Substitutions in a minibinder against a DUF669 domain-containing protein

Target sequence: MTEFNFKVSKNAKNKSFGFTPLDEGTYECLIDSPSEEATKGGTEYFQIPLTVRNDLDGVEALKETNAKFHNRKTFDFKIWKRKGTGKYDSQNFSDVLTAVGVPEGTEINSQEQLINFLTGKPVKVFIKKTTDTYKGEEREVNQIAPWNLERTNYPDVQHVSKNKKEKSVDPYAGNKEIEIDNDELPF

Starting binder sequence: MTKEQAKKVLLSAIKRGNEALEEGFSLSEAEAYLDERIIELVDAVRSGGSFTEEQLREVLREVKDKVKDKELFKELLKEYGYEDVFD

A model of the two together, with the target as the first chain:
Amino acid sequence: MTEFNFKVSKNAKNKSFGFTPLDEGTYECLIDSPSEEATKGGTEYFQIPLTVRNDLDGVEALKETNAKFHNRKTFDFKIWKRKGTGKYDSQNFSDVLTAVGVPEGTEINSQEQLINFLTGKPVKVFIKKTTDTYKGEEREVNQIAPWNLERTNYPDVQHVSKNKKEKSVDPYAGNKEIEIDNDELPF
Amino acid sequence: MTKEQAKKVLLSAIKRGNEALEEGFSLSEAEAYLDERIIELVDAVRSGGSFTEEQLREVLREVKDKVKDKELFKELLKEYGYEDVFD
């Protein structure tokens, strides 16, 4: 391996196996496409990916959150089914729907309808940092609860998605451009 | 995996689950934190390495009293046949 490997790292955190967690704080995010997923053990959950907005870097109140972490995507927000019953607590979805501005009394009749209400919506989110032990090693992780989501303070979205414009499965495998996954790195 | 590593994993999951319940998270959230780590340990037993089912039972007996919602934990362990550690 050559010295050229150093060009992709902007800080000394090269030993991270994945992204470092977000700092604890209040963020303005967009909801990406939610989906139903399952663990290796078959427990189902509804994953609600969040992207830290990139249109609020100049907002002083968001200096330590949005300005620092714009374009970061987190998959840490999940709504779980109970393992024994196979059912969700619908109040968790009501909390998220309320946070994106869906009126009280709105009927949700399908997963597709739920996804359509949530996808692309701006939301204010408190993101907690805590610790977890995985395979005997402690690590920091983020935790997000449905009640940590609230109505955005910044409803006029000017966020520019970089995933779809600069996503390249392999722009550098025989091409000239090194991988630049703007929205999958913290910077 | 060693018995000490397994205990560390479970205590961490119990801490996360207890904190989640204290903060008002649903039982399903606390259950998920515990379940992910129980599955990890069950897989370690089944892989045929040095970590044994009796060691897992010993660890579960050692940590069960640190769980805030013991009925949740007992019900979860029933899915794997380990609820008798509460006997």
């Amino acid at each position: 391996m050559t010295e050229f490997n150093f060009k992709v790292s902007k800080n000394a955190k090269n030993k991270s196996f994945g992204f470092t967690p977000l700092d604890e704080g209040t963020y303005e995010c967009l909801i990406d496409s939610p989906s139903e997923e399952a663990t290796k053990g078959g427990t189902e959950y509804f994953q609600i990916p969040l992207t830290v907005r990139n249109d609020l870097d100049g907002v002083e109140a968001l200096k330590e959150t949005n300005a620092k972490f714009h374009n970061r995507k987190t998959f840490d927000f999940k709504i779980w089914k109970r393992k024994g019953t196979g059912k969700y607590d619908s109040q968790n979805f009501s909390d998220v729907l309320t946070a994106v501005g869906v009126p009280e009394g709105t009927e949700i009749n399908s997963q597709e309808q739920l996804i359509n209400f949530l996808t692309g919506k701006p939301v204010k989110v408190f993101i907690k940092k805590t610790t977890d032990t995985y395979k005997g090693e402690e690590r920091e992780v983020n935790q997000i609860a449905p009640w940590n989501l609230e109505r955005t303070n910044y409803p006029d979205v000017q966020h520019v998605s970089k995933n779809k414009k600069e996503k390249s499965v392999d722009p550098y495998a025989g091409n000239k451009e090194i991988e630049i996954d703007n929205d999958e790195l913290p910077f | 995996m060693t018995k000490e590593q397994a205990k560390k994993v479970l205590l961490s999951a119990i801490k996360r689950g207890n904190e989640a319940l204290e903060e008002g998270f649903s039982l399903s959230e606390a259950e998920a934190y515990l379940d992910e780590r129980i599955i990890e340990l069950v897989d370690a037993v089944r892989s045929g390495g040095s970590f044994t089912e009796e060691q897992l039972r010993e660890v579960l007996r050692e940590v069960k009293d640190k769980v805030k919602d013991k009925e949740l934990f007992k019900e979860l362990l029933k899915e794997y046949g380990y609820e008798d550690v509460f006997d």

The structures here were modelled, so every effect on binding is a prediction and not a measurement.

Trial 1. The predicted verdict on S26L was improved binding. Ser26, in a binder loop, had only grazed target Asn92 and Asp89, whereas leucine rested against target Trp147. Binder Phe25 lost its contacts with that tryptophan and target Ala145, while binder Lys15 and Arg16 gained hydrogen bonds to target Thr130 and Gln143. A nonpolar side chain suits an indole ring, although these wider shifts may also have helped. The variant became the baseline.

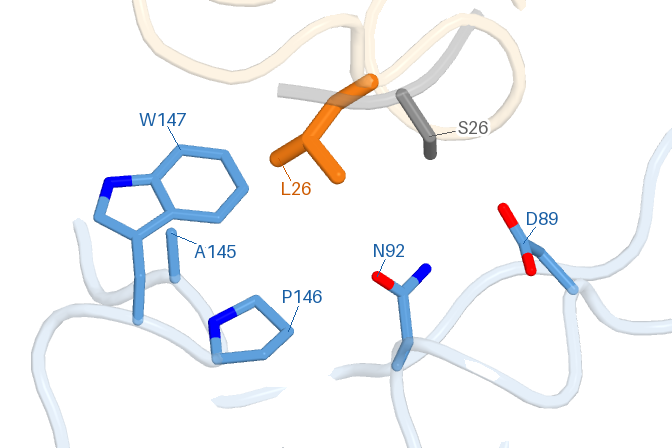
S26L near target Asn92 and Trp147, with the old side chain in gray, the new one in orange and target residues in blue. These views use one predicted model apiece and draw its polar contacts as dashes; the text follows the consensus of the predictions, so the two can differ.

Trial 2. E29M made predicted binding much weaker. Glu29, in the binder's second helix, had lain against target Trp80. With methionine there, the complex could not be modelled reliably. Methionine is normally a reasonable partner for tryptophan, so the old contact did not explain the loss. The baseline was kept.

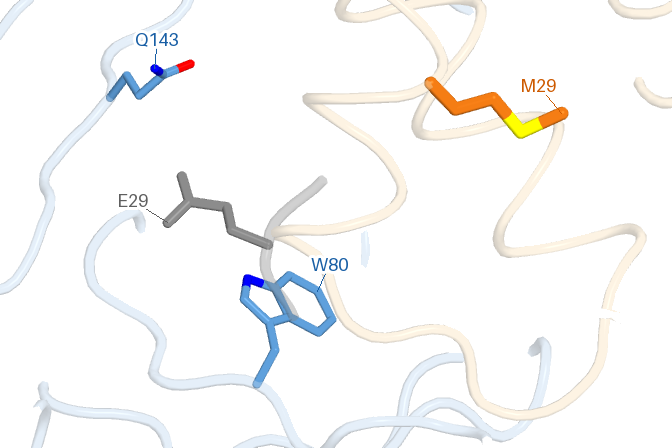
E29M overlaid on the baseline pose, with target Trp80 and Gln143.

Trial 3. When introduced together, Y33W/D35R/E79M were predicted to impair binding severely. In the binder's second helix, Tyr33 had touched target Gln143 and Tyr172, and Asp35 had formed a salt bridge with target Lys83, as had Glu79 in the fourth helix. The variant had no dependable placement on the target. Removing both acidic partners of the lysine may have been costly, as may the larger ring at 33, but the effects could not be separated. None was retained.

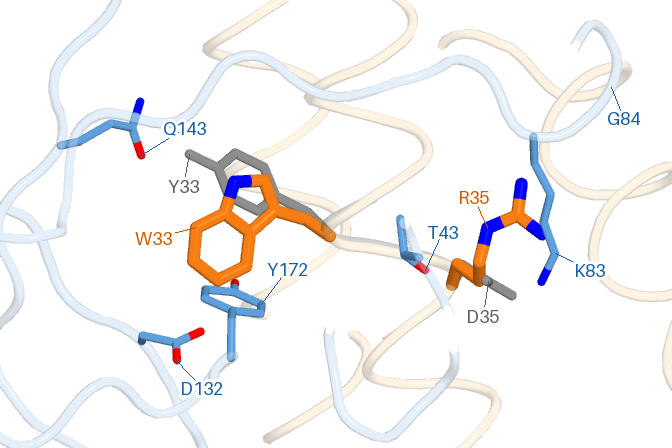
D35R and Y33W overlaid on the baseline pose, near target Thr43, Lys83, Gln143 and Tyr172.

Trial 4. For E53R, the computed verdict was reduced binding. Neither glutamate nor arginine at this position in the binder's third helix made lasting contact with the target. Binder Met1 lost its contact with target Lys135, but the interface offered no direct explanation. Glu53 stayed.

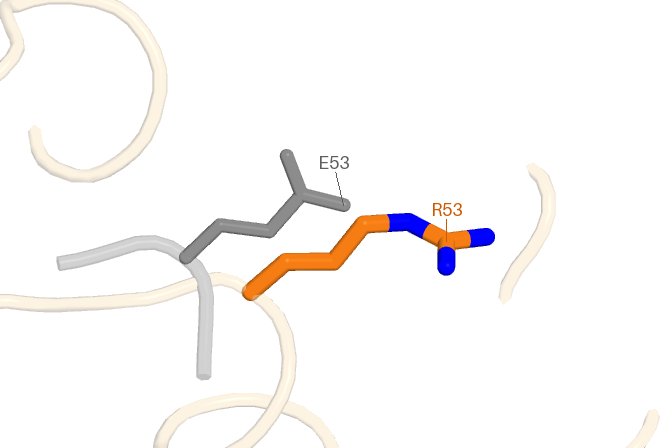
E53R, with no target residue close enough to be drawn.

Trial 5. G17A/E29M/I39F made binding stronger in the model. Binder Met29 kept the contact with target Trp80 and also reached target Gln143 and Ala145. In the same helix, Phe39 lay against target Lys40 and Gly41, where isoleucine had reached only the glycine. Position 17, in the first helix, stayed clear of the target, although alanine generally stabilizes a helix relative to glycine. Because E29M alone had fared so poorly, its effect appeared to depend on one or both companions. All three entered the baseline.

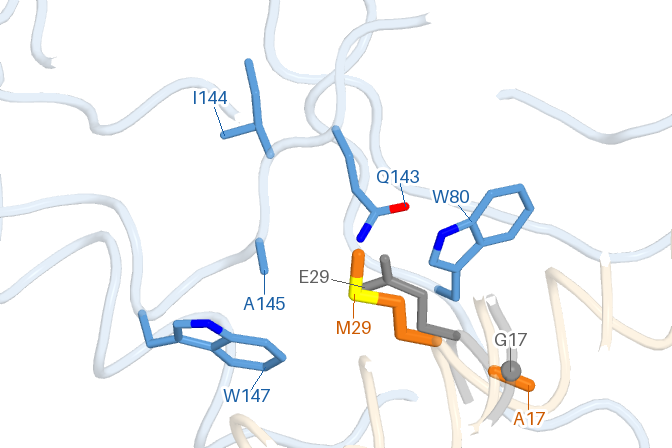
E29M and G17A, with target Trp80, Gln143, Ala145 and Trp147.

Trial 6. Introducing K8E/M29R/R37G greatly impaired predicted binding. Arg37, in the binder's second helix, had made a salt bridge with target Asp132, hydrogen-bonded to the backbone of target Thr133 and leaned on target Tyr134. Glycine kept none of this and may also have loosened the helix. Binder Arg29 still touched target Trp80 but traded methionine's other contacts for hydrogen bonds to the target backbone at Lys78 and Ile144. Position 8 remained peripheral. Losing Arg37 was a plausible cause, though it was not isolated, and the baseline stood.

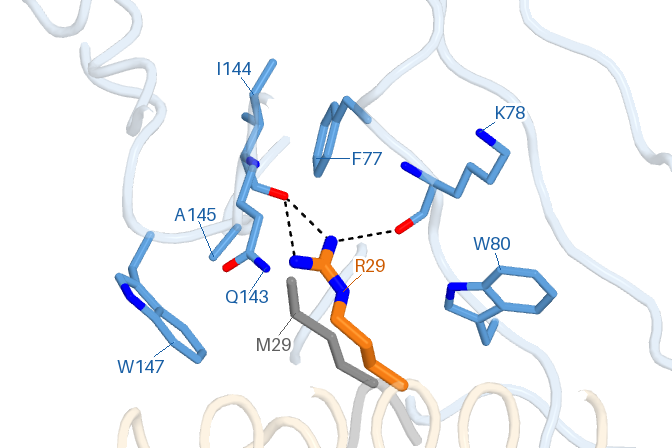
M29R among target Lys78, Trp80, Gln143, Ile144 and Ala145.

Trial 7. The verdict on E19R was sharply reduced binding in the prediction. Glu19, in the binder's first helix, had formed a salt bridge with target Lys128, and arginine put a positive charge beside that lysine instead. Hydrogen bonds from binder Lys15 to target Thr130 and from binder Glu40 to the target Lys135 backbone also disappeared. Turning attraction into repulsion was the likely cause, and Glu19 was kept.

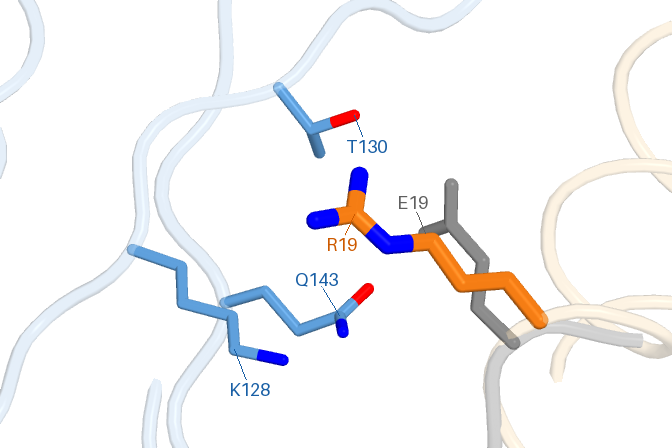
E19R beside target Lys128, Thr130 and Gln143.

Trial 8. V9I made computed binding weaker. Val9, in the binder's first helix, had fitted against target Thr133 and Lys135. Isoleucine only brushed target Thr133 and Gly136, and binder Gln5 lost its contact with that glycine. The larger side chain thus made poorer contact, suggesting a closely sized site. Valine remained in the baseline.

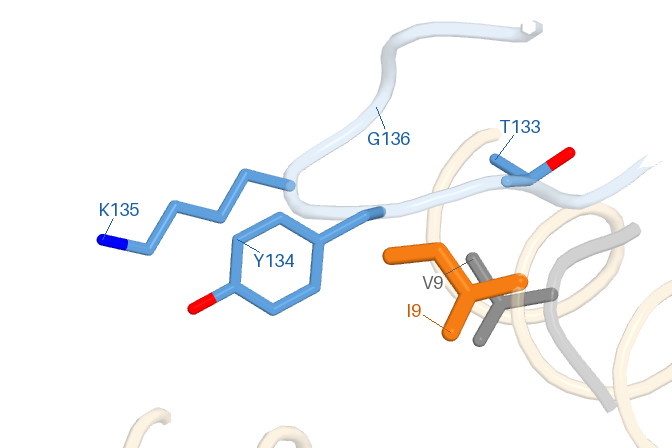
V9I against the target stretch from Thr133 to Gly136.

Trial 9. When introduced into the binder, F39W had essentially no effect on predicted binding. Tryptophan lay against target Lys40 and Gly41 just as phenylalanine had, while binder Glu40 lost its hydrogen bond to the target Lys135 backbone. This loop seemed to accommodate either ring without rewarding the extra size. Phe39 was retained.

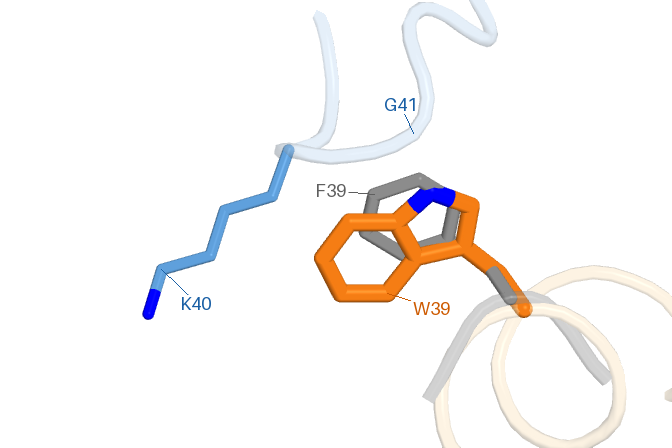
F39W next to target Lys40 and Gly41.

Trial 10. The modelled verdict on M1Q/V9H/S28V was greatly reduced binding. Binder Met1 had touched target Lys135, and binder Val9 both that lysine and target Thr133. Ser28, in the second helix, had sat against target Trp80 and Arg82 and hydrogen-bonded to the Trp80 backbone. No trustworthy complex emerged for the variant. Histidine may have been too large at 9, and valine lacks serine's hydroxyl, but no single substitution could be blamed. The baseline was unchanged.

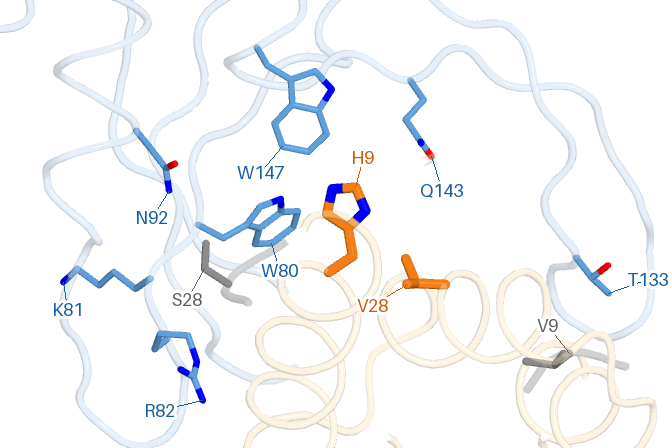
V9H and S28V overlaid on the baseline pose, with target Trp80, Arg82 and Thr133.

Trial 11. S12Y/G24Y/E31D made predicted binding far weaker. In the binder's first helix, Tyr12 gave up serine's hydrogen bond to the target Thr133 backbone and engaged target Asp132 and Gln143 instead. Tyr24 lay against and hydrogen-bonded to target Trp147, which glycine had scarcely reached. In the second helix, Asp31 kept glutamate's salt bridge with target Arg82 but lost its hold on target Lys83, including a backbone hydrogen bond, presumably because it was shorter. The new aromatic contacts apparently did not compensate, and the set was dropped.

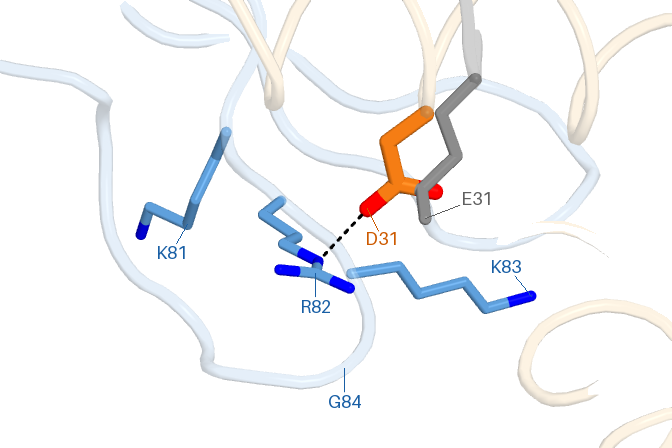
E31D beside target Lys81, Arg82, Lys83 and Gly84.

Trial 12. Introducing L60V improved predicted binding to the target. Neither leucine nor valine at this site in the binder's third helix made persistent contact with the target. Elsewhere, binder Ser12 gained a hydrogen bond to target Asp132, and binder Arg16 settled against the same aspartate. The smaller side chain may have adjusted how the helices sat together, but any such effect was indirect. The baseline took on Val60.

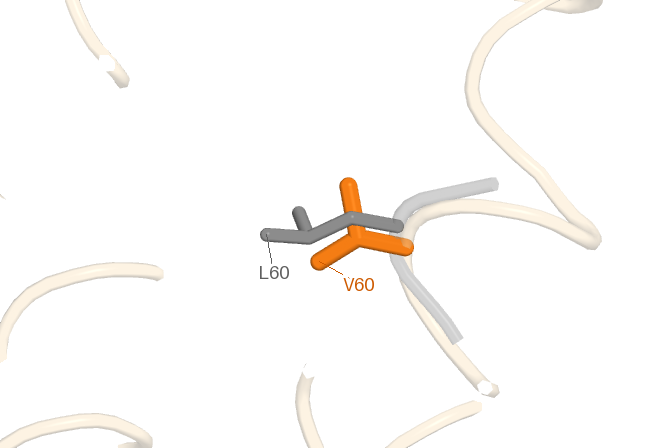
L60V, with no target residue within drawing range.

Trial 13. For E40I, the predicted verdict was reduced binding. Glu40, in the binder's second helix, had lain along target Tyr134 and Lys135 and hydrogen-bonded to the lysine's backbone. Isoleucine kept only the tyrosine contact. That hydrogen bond had vanished at no apparent cost in trial 9, so the wider loss of contact with Lys135, or of a negative charge near it, may have mattered more. Glu40 stayed.

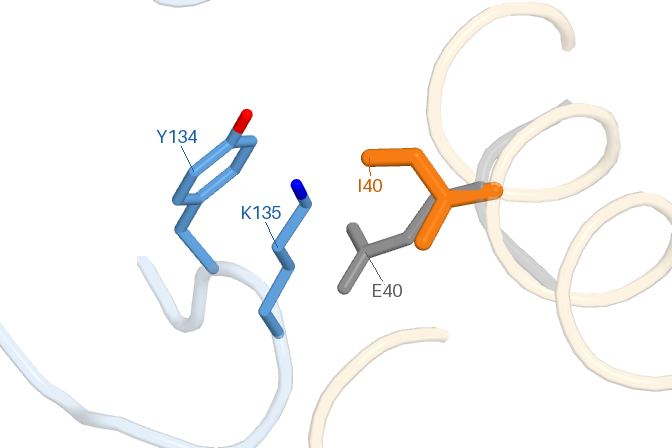
E40I facing target Tyr134 and Lys135.

Trial 14. E23Q/A32L/E36D made modelled binding much weaker. Glu23, in the binder's first helix, had formed a salt bridge with target Lys128 and touched target Trp147. In the second helix, Ala32 had sat against target Trp80, while Glu36 had no stable partner in this baseline. The variant's position on the target was too uncertain to interpret. Neutralizing Glu23 or crowding Trp80 with leucine could each have contributed. None was carried forward.

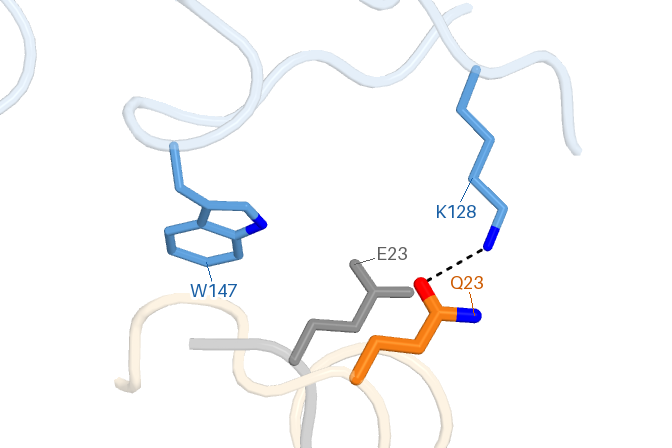
E23Q near target Lys128 and Trp147.

Trial 15. When introduced together, A20S/L27M/M29K were computed to impair binding markedly. Binder Ser20 lost alanine's faint contact with target Trp147, and binder Met27 touched target Arg82 as leucine had. Binder Lys29 stayed on target Trp80 but exchanged the contact with target Ala145 for a hydrogen bond to the target Ile144 backbone. Binder Tyr33 also let go of target Gln143. The resemblance to trial 6 suggested that a positive charge suited position 29 poorly, although both trials included other substitutions. The baseline was kept.

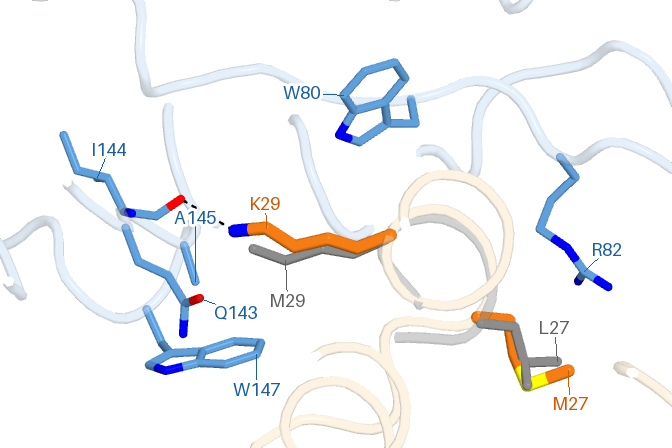
M29K and L27M, with target Trp80, Arg82, Ile144 and Ala145.

Trial 16. The predicted verdict on V9D/A32I/F39D was substantially reduced binding. Binder Asp9 kept valine's partners and added hydrogen bonds to the target backbone at Lys135 and Gly136. Binder Ile32 reached target Thr43 as well as Trp80, but binder Ser28 lost its hydrogen bond to the Trp80 backbone and binder Met29 came away from that residue. Binder Asp39 abandoned target Lys40 and Gly41. Crowding at 32 and losing the ring at 39 may have outweighed the added hydrogen bonds. The set was not adopted.

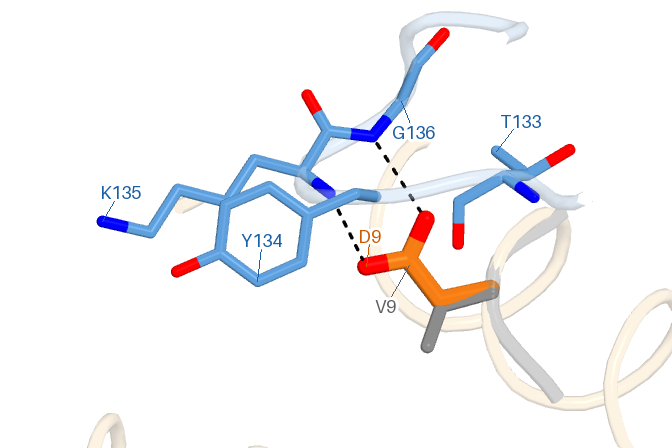
V9D along target Thr133, Tyr134, Lys135 and Gly136.

Trial 17. L26S/L27Y/D35R made predicted binding stronger. The restored binder Ser26 still touched target Trp147, though it lost leucine's contact with target Pro146, and binder Tyr27 only skimmed target Arg82, where leucine had rested. Binder Arg35 kept the hydrogen bond to target Thr43 and added one to the target Gly41 backbone, but replaced the salt bridge to target Lys83 with a pairing of like charges. The new bond may have helped, yet the contacts did not clearly explain the gain. The result did show that Arg35, also present in trial 3, could be accommodated, and that Leu26 was dispensable in this setting. All three were carried forward.

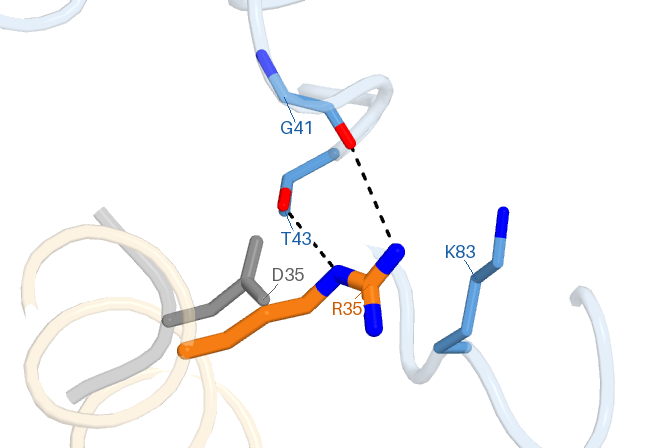
D35R among target Gly41, Thr43 and Lys83.

The design from trial 17 was the best overall, with a confidently modelled interface and far better predicted binding than the start. It carried G17A/L27Y/E29M/D35R/I39F/L60V.

Final binder sequence: MTKEQAKKVLLSAIKRANEALEEGFSYSMAEAYLRERIFELVDAVRSGGSFTEEQLREVVREVKDKVKDKELFKELLKEYGYEDVFD

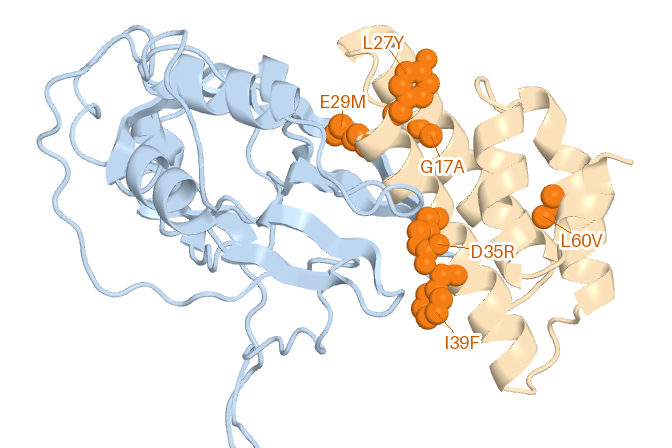
The whole final complex, with the target in pale blue, the binder in pale orange and side chains that differ from the start as orange spheres.

The predictions favored a binder that met the target through its first two helices. The clearest preferences came from single substitutions: an acid at binder position 19 facing target Lys128, valine over isoleucine at 9 against target Thr133 and Lys135, and glutamate over isoleucine at 40 beside target Tyr134 and Lys135. Either phenylalanine or tryptophan served at binder position 39, against target Lys40 and Gly41.

Less certainly, because the evidence came from combined substitutions, the predictions favored small binder residues at 28 and 32 around target Trp80, with methionine at 29 when accompanied by Ala17 and Phe39. They also favored keeping binder Ser12 and Arg37 on target Asp132 and Thr133, binder Glu23 by target Lys128, and binder Glu31 reaching target Arg82 and Lys83. Away from the interface, valine was preferred to leucine at binder position 60, and glutamate to arginine at 53.

The modelled outcomes argued most firmly against a positive charge facing target Lys128, and more tentatively against basic residues at binder position 29, added bulk at 12 or 32, and glycine at 37. Additional contacts did not by themselves mean better predicted binding, and substitutions at 26, 29 and 35 had to be judged together with the rest of the sequence.